Shaping a minibinder against shikimate kinase

How does a small protein hold on to a surface that is partly oily and partly polar? This site on shikimate kinase is mostly helical, with leucine, isoleucine and phenylalanine lying among glutamine, glutamate and lysine. Covering hydrophobic side chains usually pays, but a polar group that loses its water needs a new partner.

The target sequence: MSKILLGFMGAGKTTVGRLLDPNFHDMDELIVNQIGMSINDFFAQEGEEAFRKIETATLESLLANQAKIISPGGGIVVNPHNRDLLEKNPYNIYLRVDFDTLYKRIENDLAMQRPLYLNNTREEFKKIFEARLPIYEKIATHIIDVAGKTPEEIAEIIRCL

The starting binder, 63 residues long: QAKLLLANMSDSEIIVAYIALRAKIRFRNGFGKTIDLSALSEEEKELYKEFKKRYEEIKKRRQ

Computed backbone of the complex, before any changes:
């Protein structure tokens, strides 16, 4: 059974995912390897709809091959078809963090500065965060508030699910 | 036949279908980069080859 880590960049998905599975891969990194260019460049060349179709196909393939830990990009919940796929999965684990903590983490780590951060003001990013929060909470089978926990503590909670 | 199925697909449809099919094949082998066609039927192999050909033509035209 696949365990899916939901949440924004800065919630700790990569660090926790690697603790759970030494073969862990970020889904956006898998997609970049498949398309051979950055996601921003792909949007410019082929459009967002084409990217969302590839994103859905990648999620389907990971589920069909029983990947242990799947960490989709924060935008996975944008397409309703992806929500339907996620809702069928019994282990959707939302790593929840408040906006101010999340944004501060992203500001301080260049590796976390993905297009959502780079292409939006803080207030625009906050609106996107607030719009996605109830979707994550609806899809999640398990919610973990990450404040005050180490990545090792979070991984141990997930192992016991 | 594979050529007839792809004749009505737009460039964008070809790109998405090829990348999705390639990911499906790669992920069977532990998510590596290796393309191993041995598990595919002959029909599936021909479809893959035709998608790859059309994809490469699109890339060349757009360069």
């Amino acid at each position: 059974m696949s365990k899916i880590l939901l949440g924004f960049m800065g919630a700790g998905k990569t660090t926790v995912g690697r603790l759970l599975d030494p073969n862990f891969h970020d889904m956006d990194e898998l997609i970049v390897n498949q398309i051979g260019m950055s996601i921003n460049d792909f949007f410019a060349q082929e459009g967002e709809e084409a990217f969302r179709k590839i994103e859905t196909a990648t999620l389907e393939s990971l589920l069909a091959n029983q990947a242990k830990i799947i960490s989709p990009g924060g935008g996975i919940v944008v397409n309703p078809h992806n929500r339907d796929l996620l809702e069928k999965n019994p282990y959707n684990i939302y790593l929840r963090v408040d906006f101010d903590t999340l944004y501060k983490r992203i500001e301080n780590d260049l590796a976390m500065q993905r297009p959502l951060y780079l292409n939006n003001t803080r207030e625009e990013f906050k609106k996107i965060f607030e719009a996605r929060l109830p979707i994550y909470e609806k899809i999640a089978t398990h919610i973990i508030d990450v404040a005050g926990k180490t990545p090792e503590e979070i991984a141990e909670i997930i192992r016991c699910l | 036949q594979a050529k007839l199925l792809l004749a009505n697909m737009s460039d964008s449809e070809i790109i998405v279908a090829y990348i999705a099919l390639r990911a499906k094949i790669r992920f069977r082998n532990g998510f590596g980069k290796t393309i191993d066609l041995s598990a595919l039927s002959e029909e599936e192999k021909e479809l893959y080859k035709e998608f790859k050909k059309r994809y490469e033509e699109i890339k060349k035209r757009r360069q």

Every structure and outcome here is computed rather than measured, so effects on binding are at best a model's plausible guesses.

The binder lays its second helix across the site, with further contacts from the following loop and the third helix. Each trial makes changes to the best binder so far, the incumbent, and is judged against it.

What happens with I19T+R22Q? In the second helix, binder I19 rests against target Q34, I35 and I54, while binder R22 hydrogen-bonds to the backbone of Q34. Predicted binding is weaker. Threonine loses target I35 and glutamine only grazes Q34, although binder F27 picks up target N65. Thinner hydrophobic cover, the missing hydrogen bond or both could be responsible.

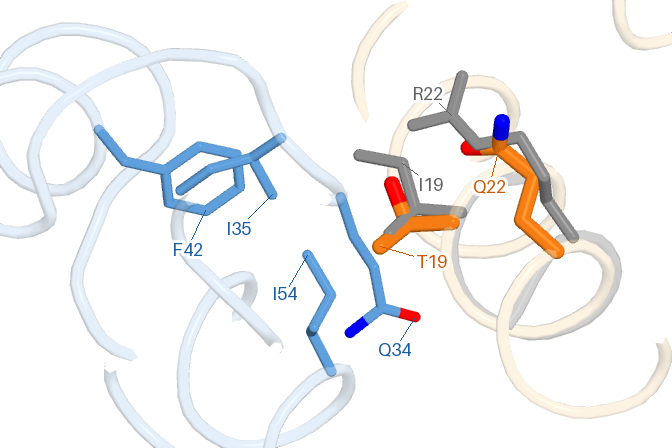
I19T+R22Q near target Q34, I35, F42 and I54, with old side chains gray, new ones orange and target residues blue. Throughout, dashed lines are the polar contacts of just the one model drawn; a bond that most other predictions lack is treated as absent in the text.

How does I15A+F27H fare? Toward opposite ends of that helix, binder I15 touches target F42 and E46, and binder F27 lies among target L30, T58, S61 and L62. The variant is far less likely to bind, by the model, which cannot place it reliably. Removing hydrophobic surface at both ends may leave too little grip, but the two effects cannot be separated.

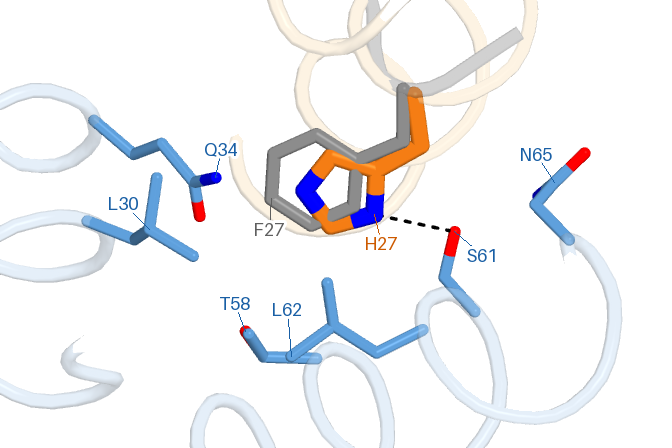
F27H among target L30, T58, S61 and L62.

What about R22L alone, replacing the arginine that bonds to the backbone of target Q34? This is predicted to impair binding. Leucine finds no lasting contact, though binder F27 again reaches target N65. A shorter side chain with no hydrogen-bond donor probably cannot do the arginine's job.

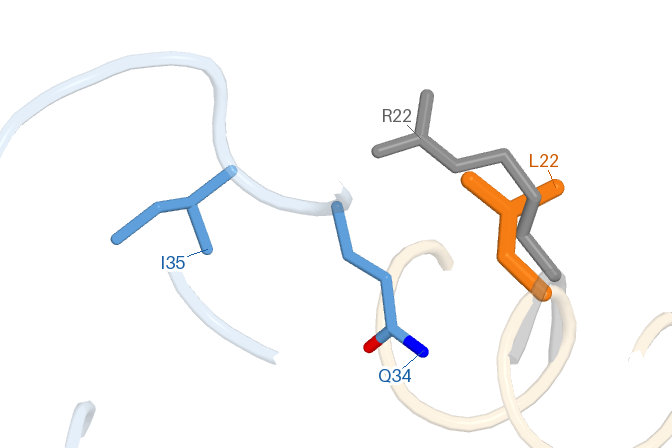
R22L beside target Q34 and I35.

Binder K24, also in the second helix, only brushes target S61, so what does K24T do? The calculation disfavors it. Threonine forms a hydrogen bond to S61, and the contacts do not explain the setback.

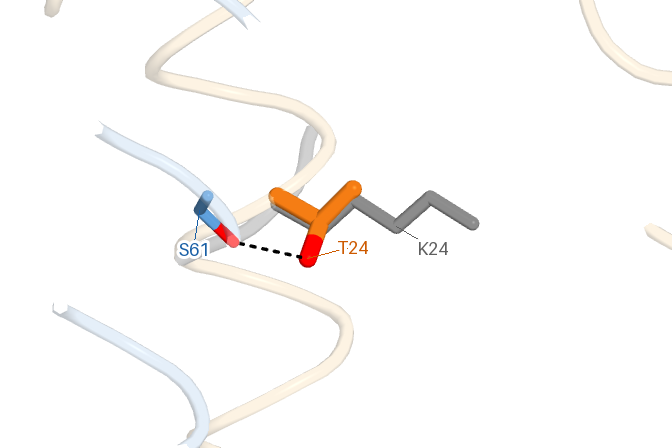
K24T beside target S61.

In the third helix, binder R62 forms a salt bridge with target E46. What follows from R62W? Predicted binding is much weaker, and no dependable arrangement of the complex emerges. Tryptophan offers a broad ring but no positive charge, so the loss of the ion pair is a likely cause.

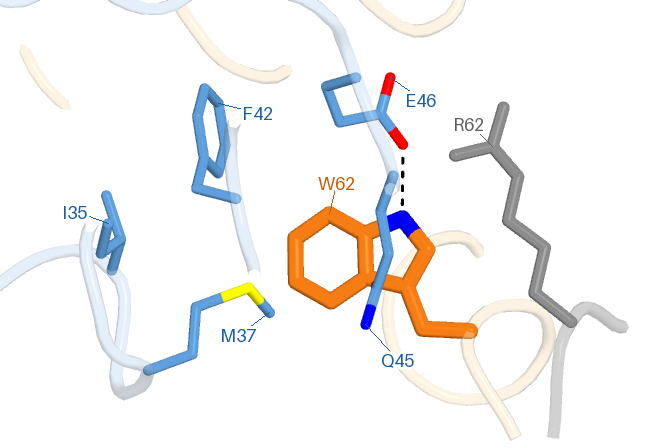
R62W with target M37, F42, Q45 and E46.

And if R62V puts a small, branched side chain in place of that same partner of target E46? This is computed to be strongly unfavorable, again without a trustworthy pose. Since large and small neutral replacements both do badly, the arginine's charge and reach seem to be what matter.

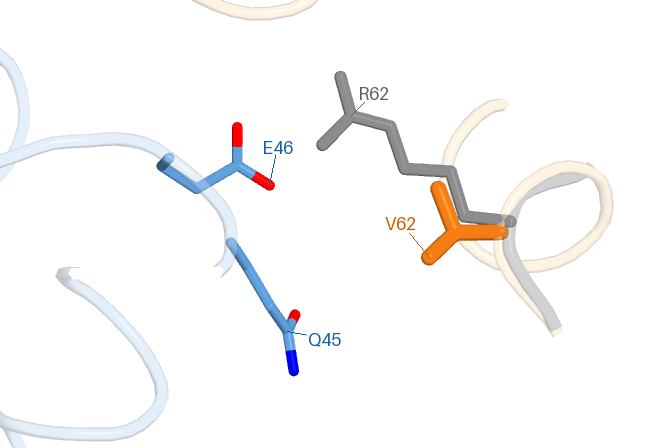
R62V laid onto the earlier design's pose, near target Q45 and E46.

Back in the second helix, binder R26 both leans on target Q34 and hydrogen-bonds to it. What should we expect of R26L? Predicted binding is stronger, and this variant becomes the incumbent. Leucine hardly meets Q34, and binder R22 also loses its bond to that residue's backbone, so the contacts offer no ready explanation. Perhaps leucine, which suits helices, spares the cost of immobilizing an arginine and stripping away its water.

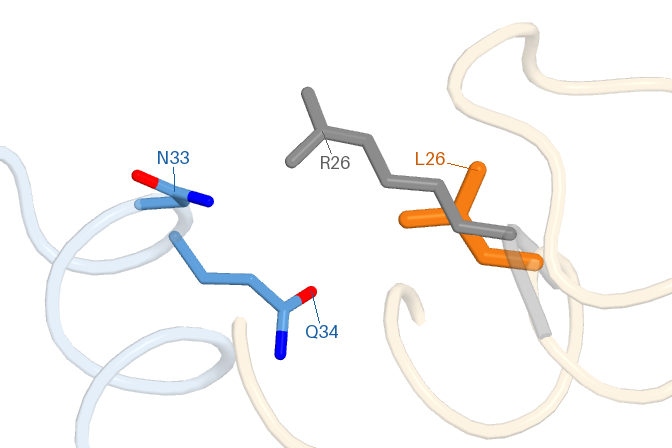
R26L beside target N33 and Q34.

Where does A23V+L26D lead? Binder A23 now just skims target Q34 and S61, and binder L26 skims Q34. The pair is predicted to impair binding. Valine settles against target Q34 and T58, and aspartate hydrogen-bonds to Q34. Meanwhile binder F27 trades target T58 for N65, and F31 in the binder's loop loses target L62 and N65. The loosened loop or a partly buried negative charge may outweigh the gains, though neither change is tested alone.

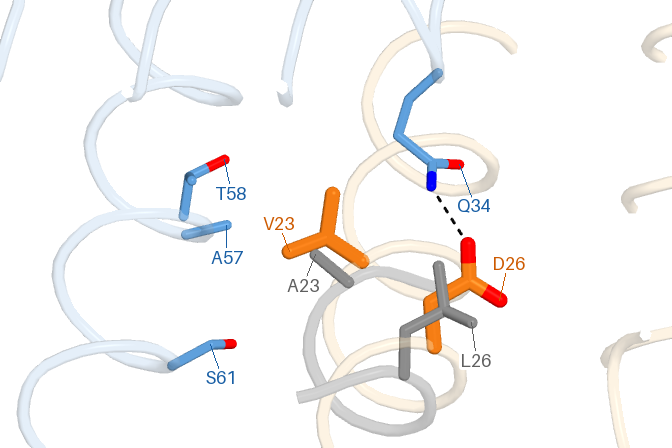
A23V+L26D with target Q34, A57, T58 and S61.

What does an extra methyl group do in S12T? Binder S12, near the start of the second helix, makes only glancing contact with target E46 and A50. The calculation favors the change, which joins R26L in the incumbent. Threonine hydrogen-bonds to E46, plausibly because its branched side chain holds the hydroxyl toward the carboxylate. In this design, binder R22 also has a hydrogen bond to target Q34.

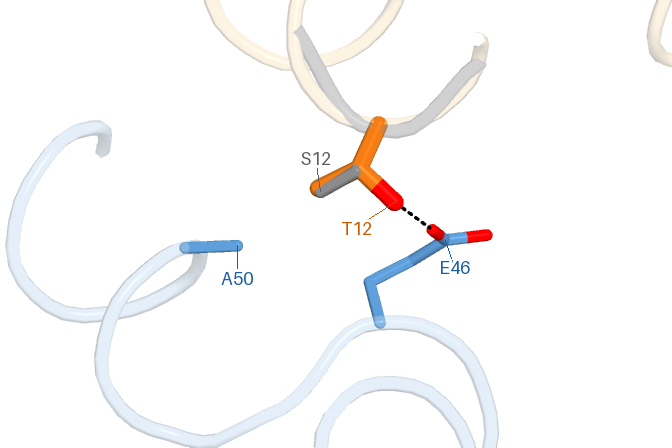
S12T beside target E46 and A50.

How does the site respond to I15F, an aromatic ring where the binder's isoleucine meets target F42 and E46? The design is less likely to bind, by the model. Phenylalanine keeps the contact with E46 but loses F42. Hydrophobic character alone is apparently not enough here, and isoleucine's compact shape may fit better.

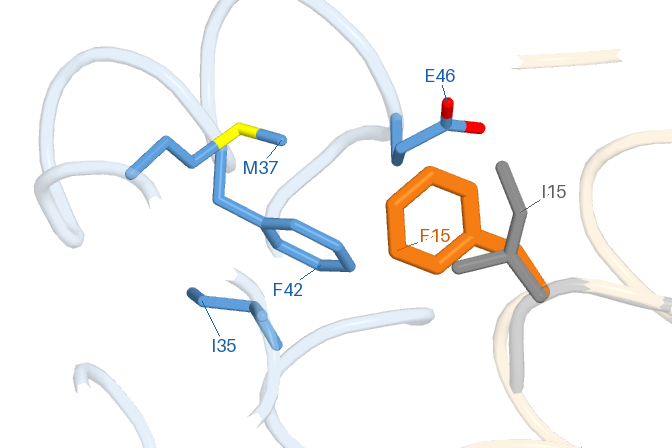
I15F with target I35, M37, F42 and E46.

What comes of I15N+F31Y? Binder I15 sits against target F42 and E46, while the binder's loop residue F31 touches target L62, N65 and A67. Predicted binding is far weaker. Asparagine hydrogen-bonds to E46 but gives up F42. Tyrosine lies in a different spot, against target N23, F24 and L30, and bonds to the backbone of target I69. Target Q34 loses its bond to binder R22 and gains one to the backbone of binder A23. The new polar contacts seem a poor exchange for the old packing, though either change could be the main cause.

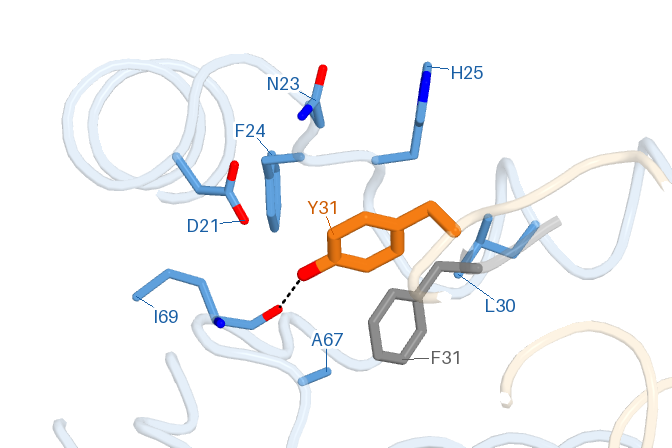
F31Y with target N23, F24, L30, A67 and I69.

Binder R22 hydrogen-bonds to target Q34 in the incumbent, so how does R22Y compare? It is computed to be unfavorable. The ring rests on Q34 without forming a hydrogen bond, despite its hydroxyl. Arginine's flexible chain probably places a donor where rigid tyrosine cannot.

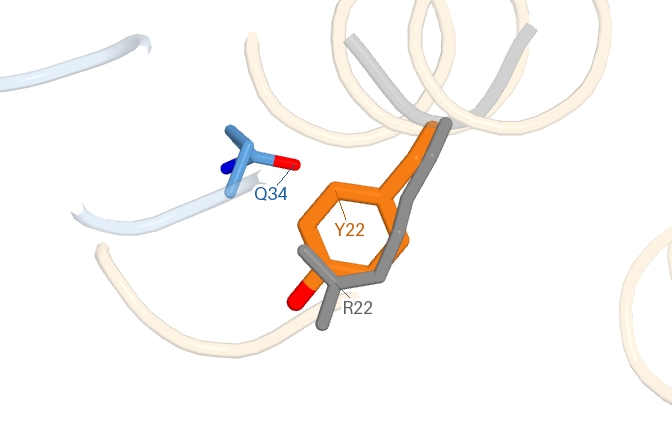
R22Y beside target Q34.

What does R62W do now that binder T12 also engages target E46, the arginine's salt-bridge partner? Predicted binding is weaker, though the drop is less severe than before. This time the complex has a defined pose, with tryptophan lying against target M37 and Q45 and hydrogen-bonding to E46. Those neutral contacts apparently fall short of a charge pair.

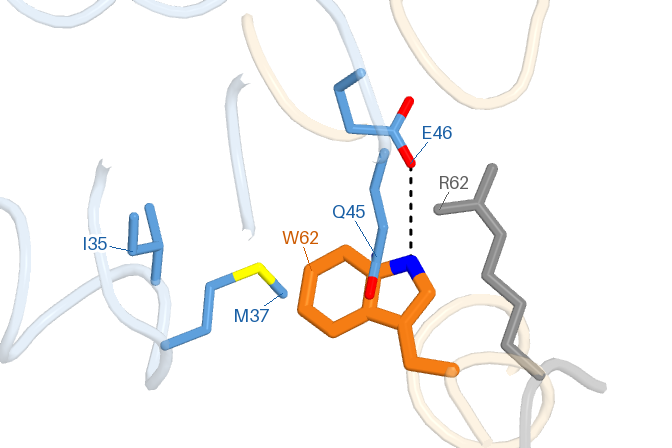
R62W with target I35, M37, Q45 and E46.

What if A23I+F27A moves bulk one turn along the second helix? Binder A23 scarcely reaches target Q34 and S61, whereas binder F27 contacts target L30, T58, S61 and L62. The pair is predicted to improve binding, and both changes enter the incumbent. Isoleucine fits against Q34 and T58, and alanine retains S61. Binder F31 gains target L30 while leaving N65 and A67. Isoleucine may fill spare room while removal of the ring lets the loop resettle, but the credit belongs to the pair.

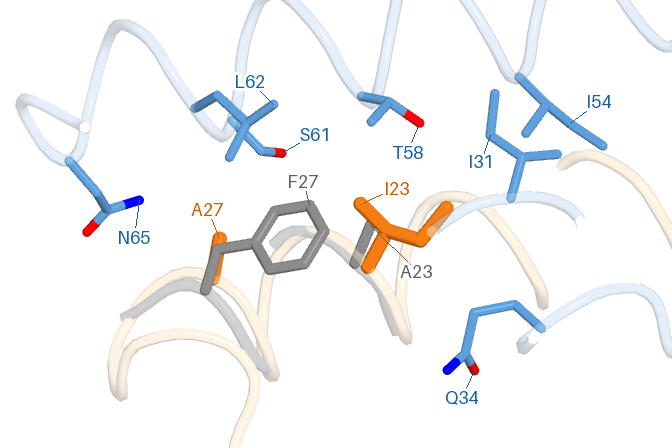
A23I+F27A with target Q34, T58, S61 and L62.

In this setting, how does R22F fare in place of the arginine that hydrogen-bonds to target Q34? The calculation disfavors it. Phenylalanine lies against Q34 but has no donor to offer. Glutamine, leucine and tyrosine also failed to make that bond, which suggests that this position suits a long, positively charged donor.

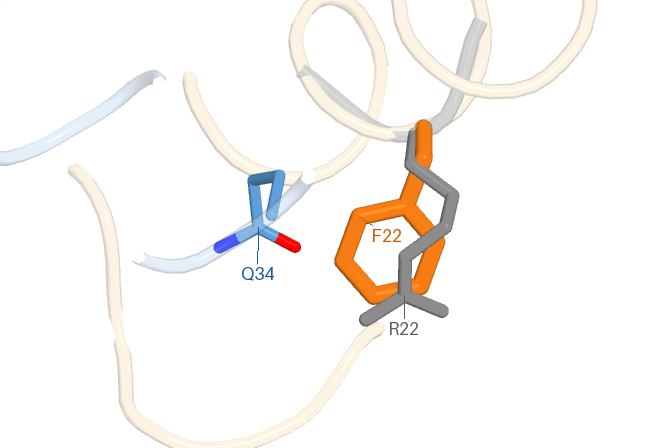
R22F beside target Q34.

What is the effect of K33P, at a binder loop position with no persistent target contact? Predicted binding is about the same, and the incumbent stays. Proline makes no stable contact either, so the loop appears to tolerate a stiffer backbone without profiting from it.

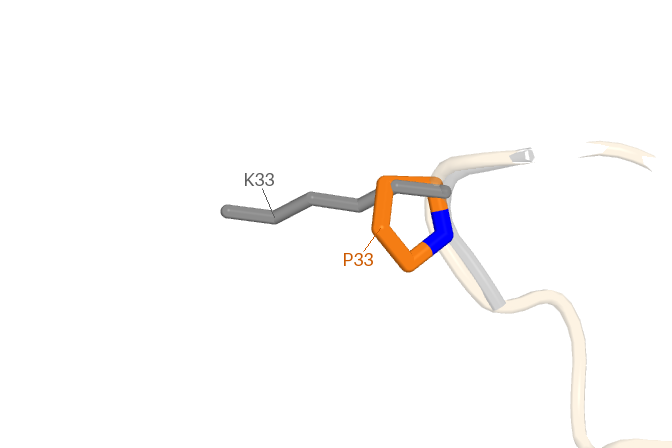
K33P in the binder, with no target residue close enough to be drawn.

The best design overall carries S12T+A23I+R26L+F27A. Its predicted binding is far stronger than that of the start, and its interface is modelled with confidence.

Its sequence: QAKLLLANMSDTEIIVAYIALRIKILARNGFGKTIDLSALSEEEKELYKEFKKRYEEIKKRRQ

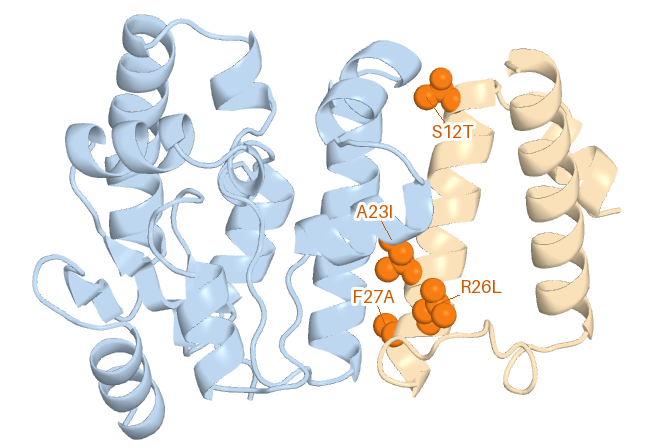
The whole final complex, with the target pale blue, the binder pale orange and the side chains that differ from the start as orange spheres.

So what does this target want from a binder? The predictions favor an aliphatic stripe along the second helix: binder I15 on target F42 and E46, binder V16 on target A50, K53 and I54, binder I19 on target Q34, I35 and I54, and binder I23 on target Q34 and T58. Within the binder, V16 is never varied, and I23 is favored in company with a small A27, which touches target S61. Binder F31 extends the stripe onto target H25, L30 and L62.

Around that stripe, the predictions favor particular polar partners. Target E46 takes a hydrogen bond from binder T12 and a salt bridge from binder R62, while target Q34 takes a hydrogen bond from binder R22. At binder position 26, leucine is preferred to arginine despite making little contact.

They disfavor neutral replacements for binder R22 or R62, phenylalanine at position 15, threonine at 24, and the paired changes that make position 15 or 19 smaller or more polar. An added hydrogen bond is no guarantee of stronger predicted binding, and should be weighed against the packing or charge pairing it displaces.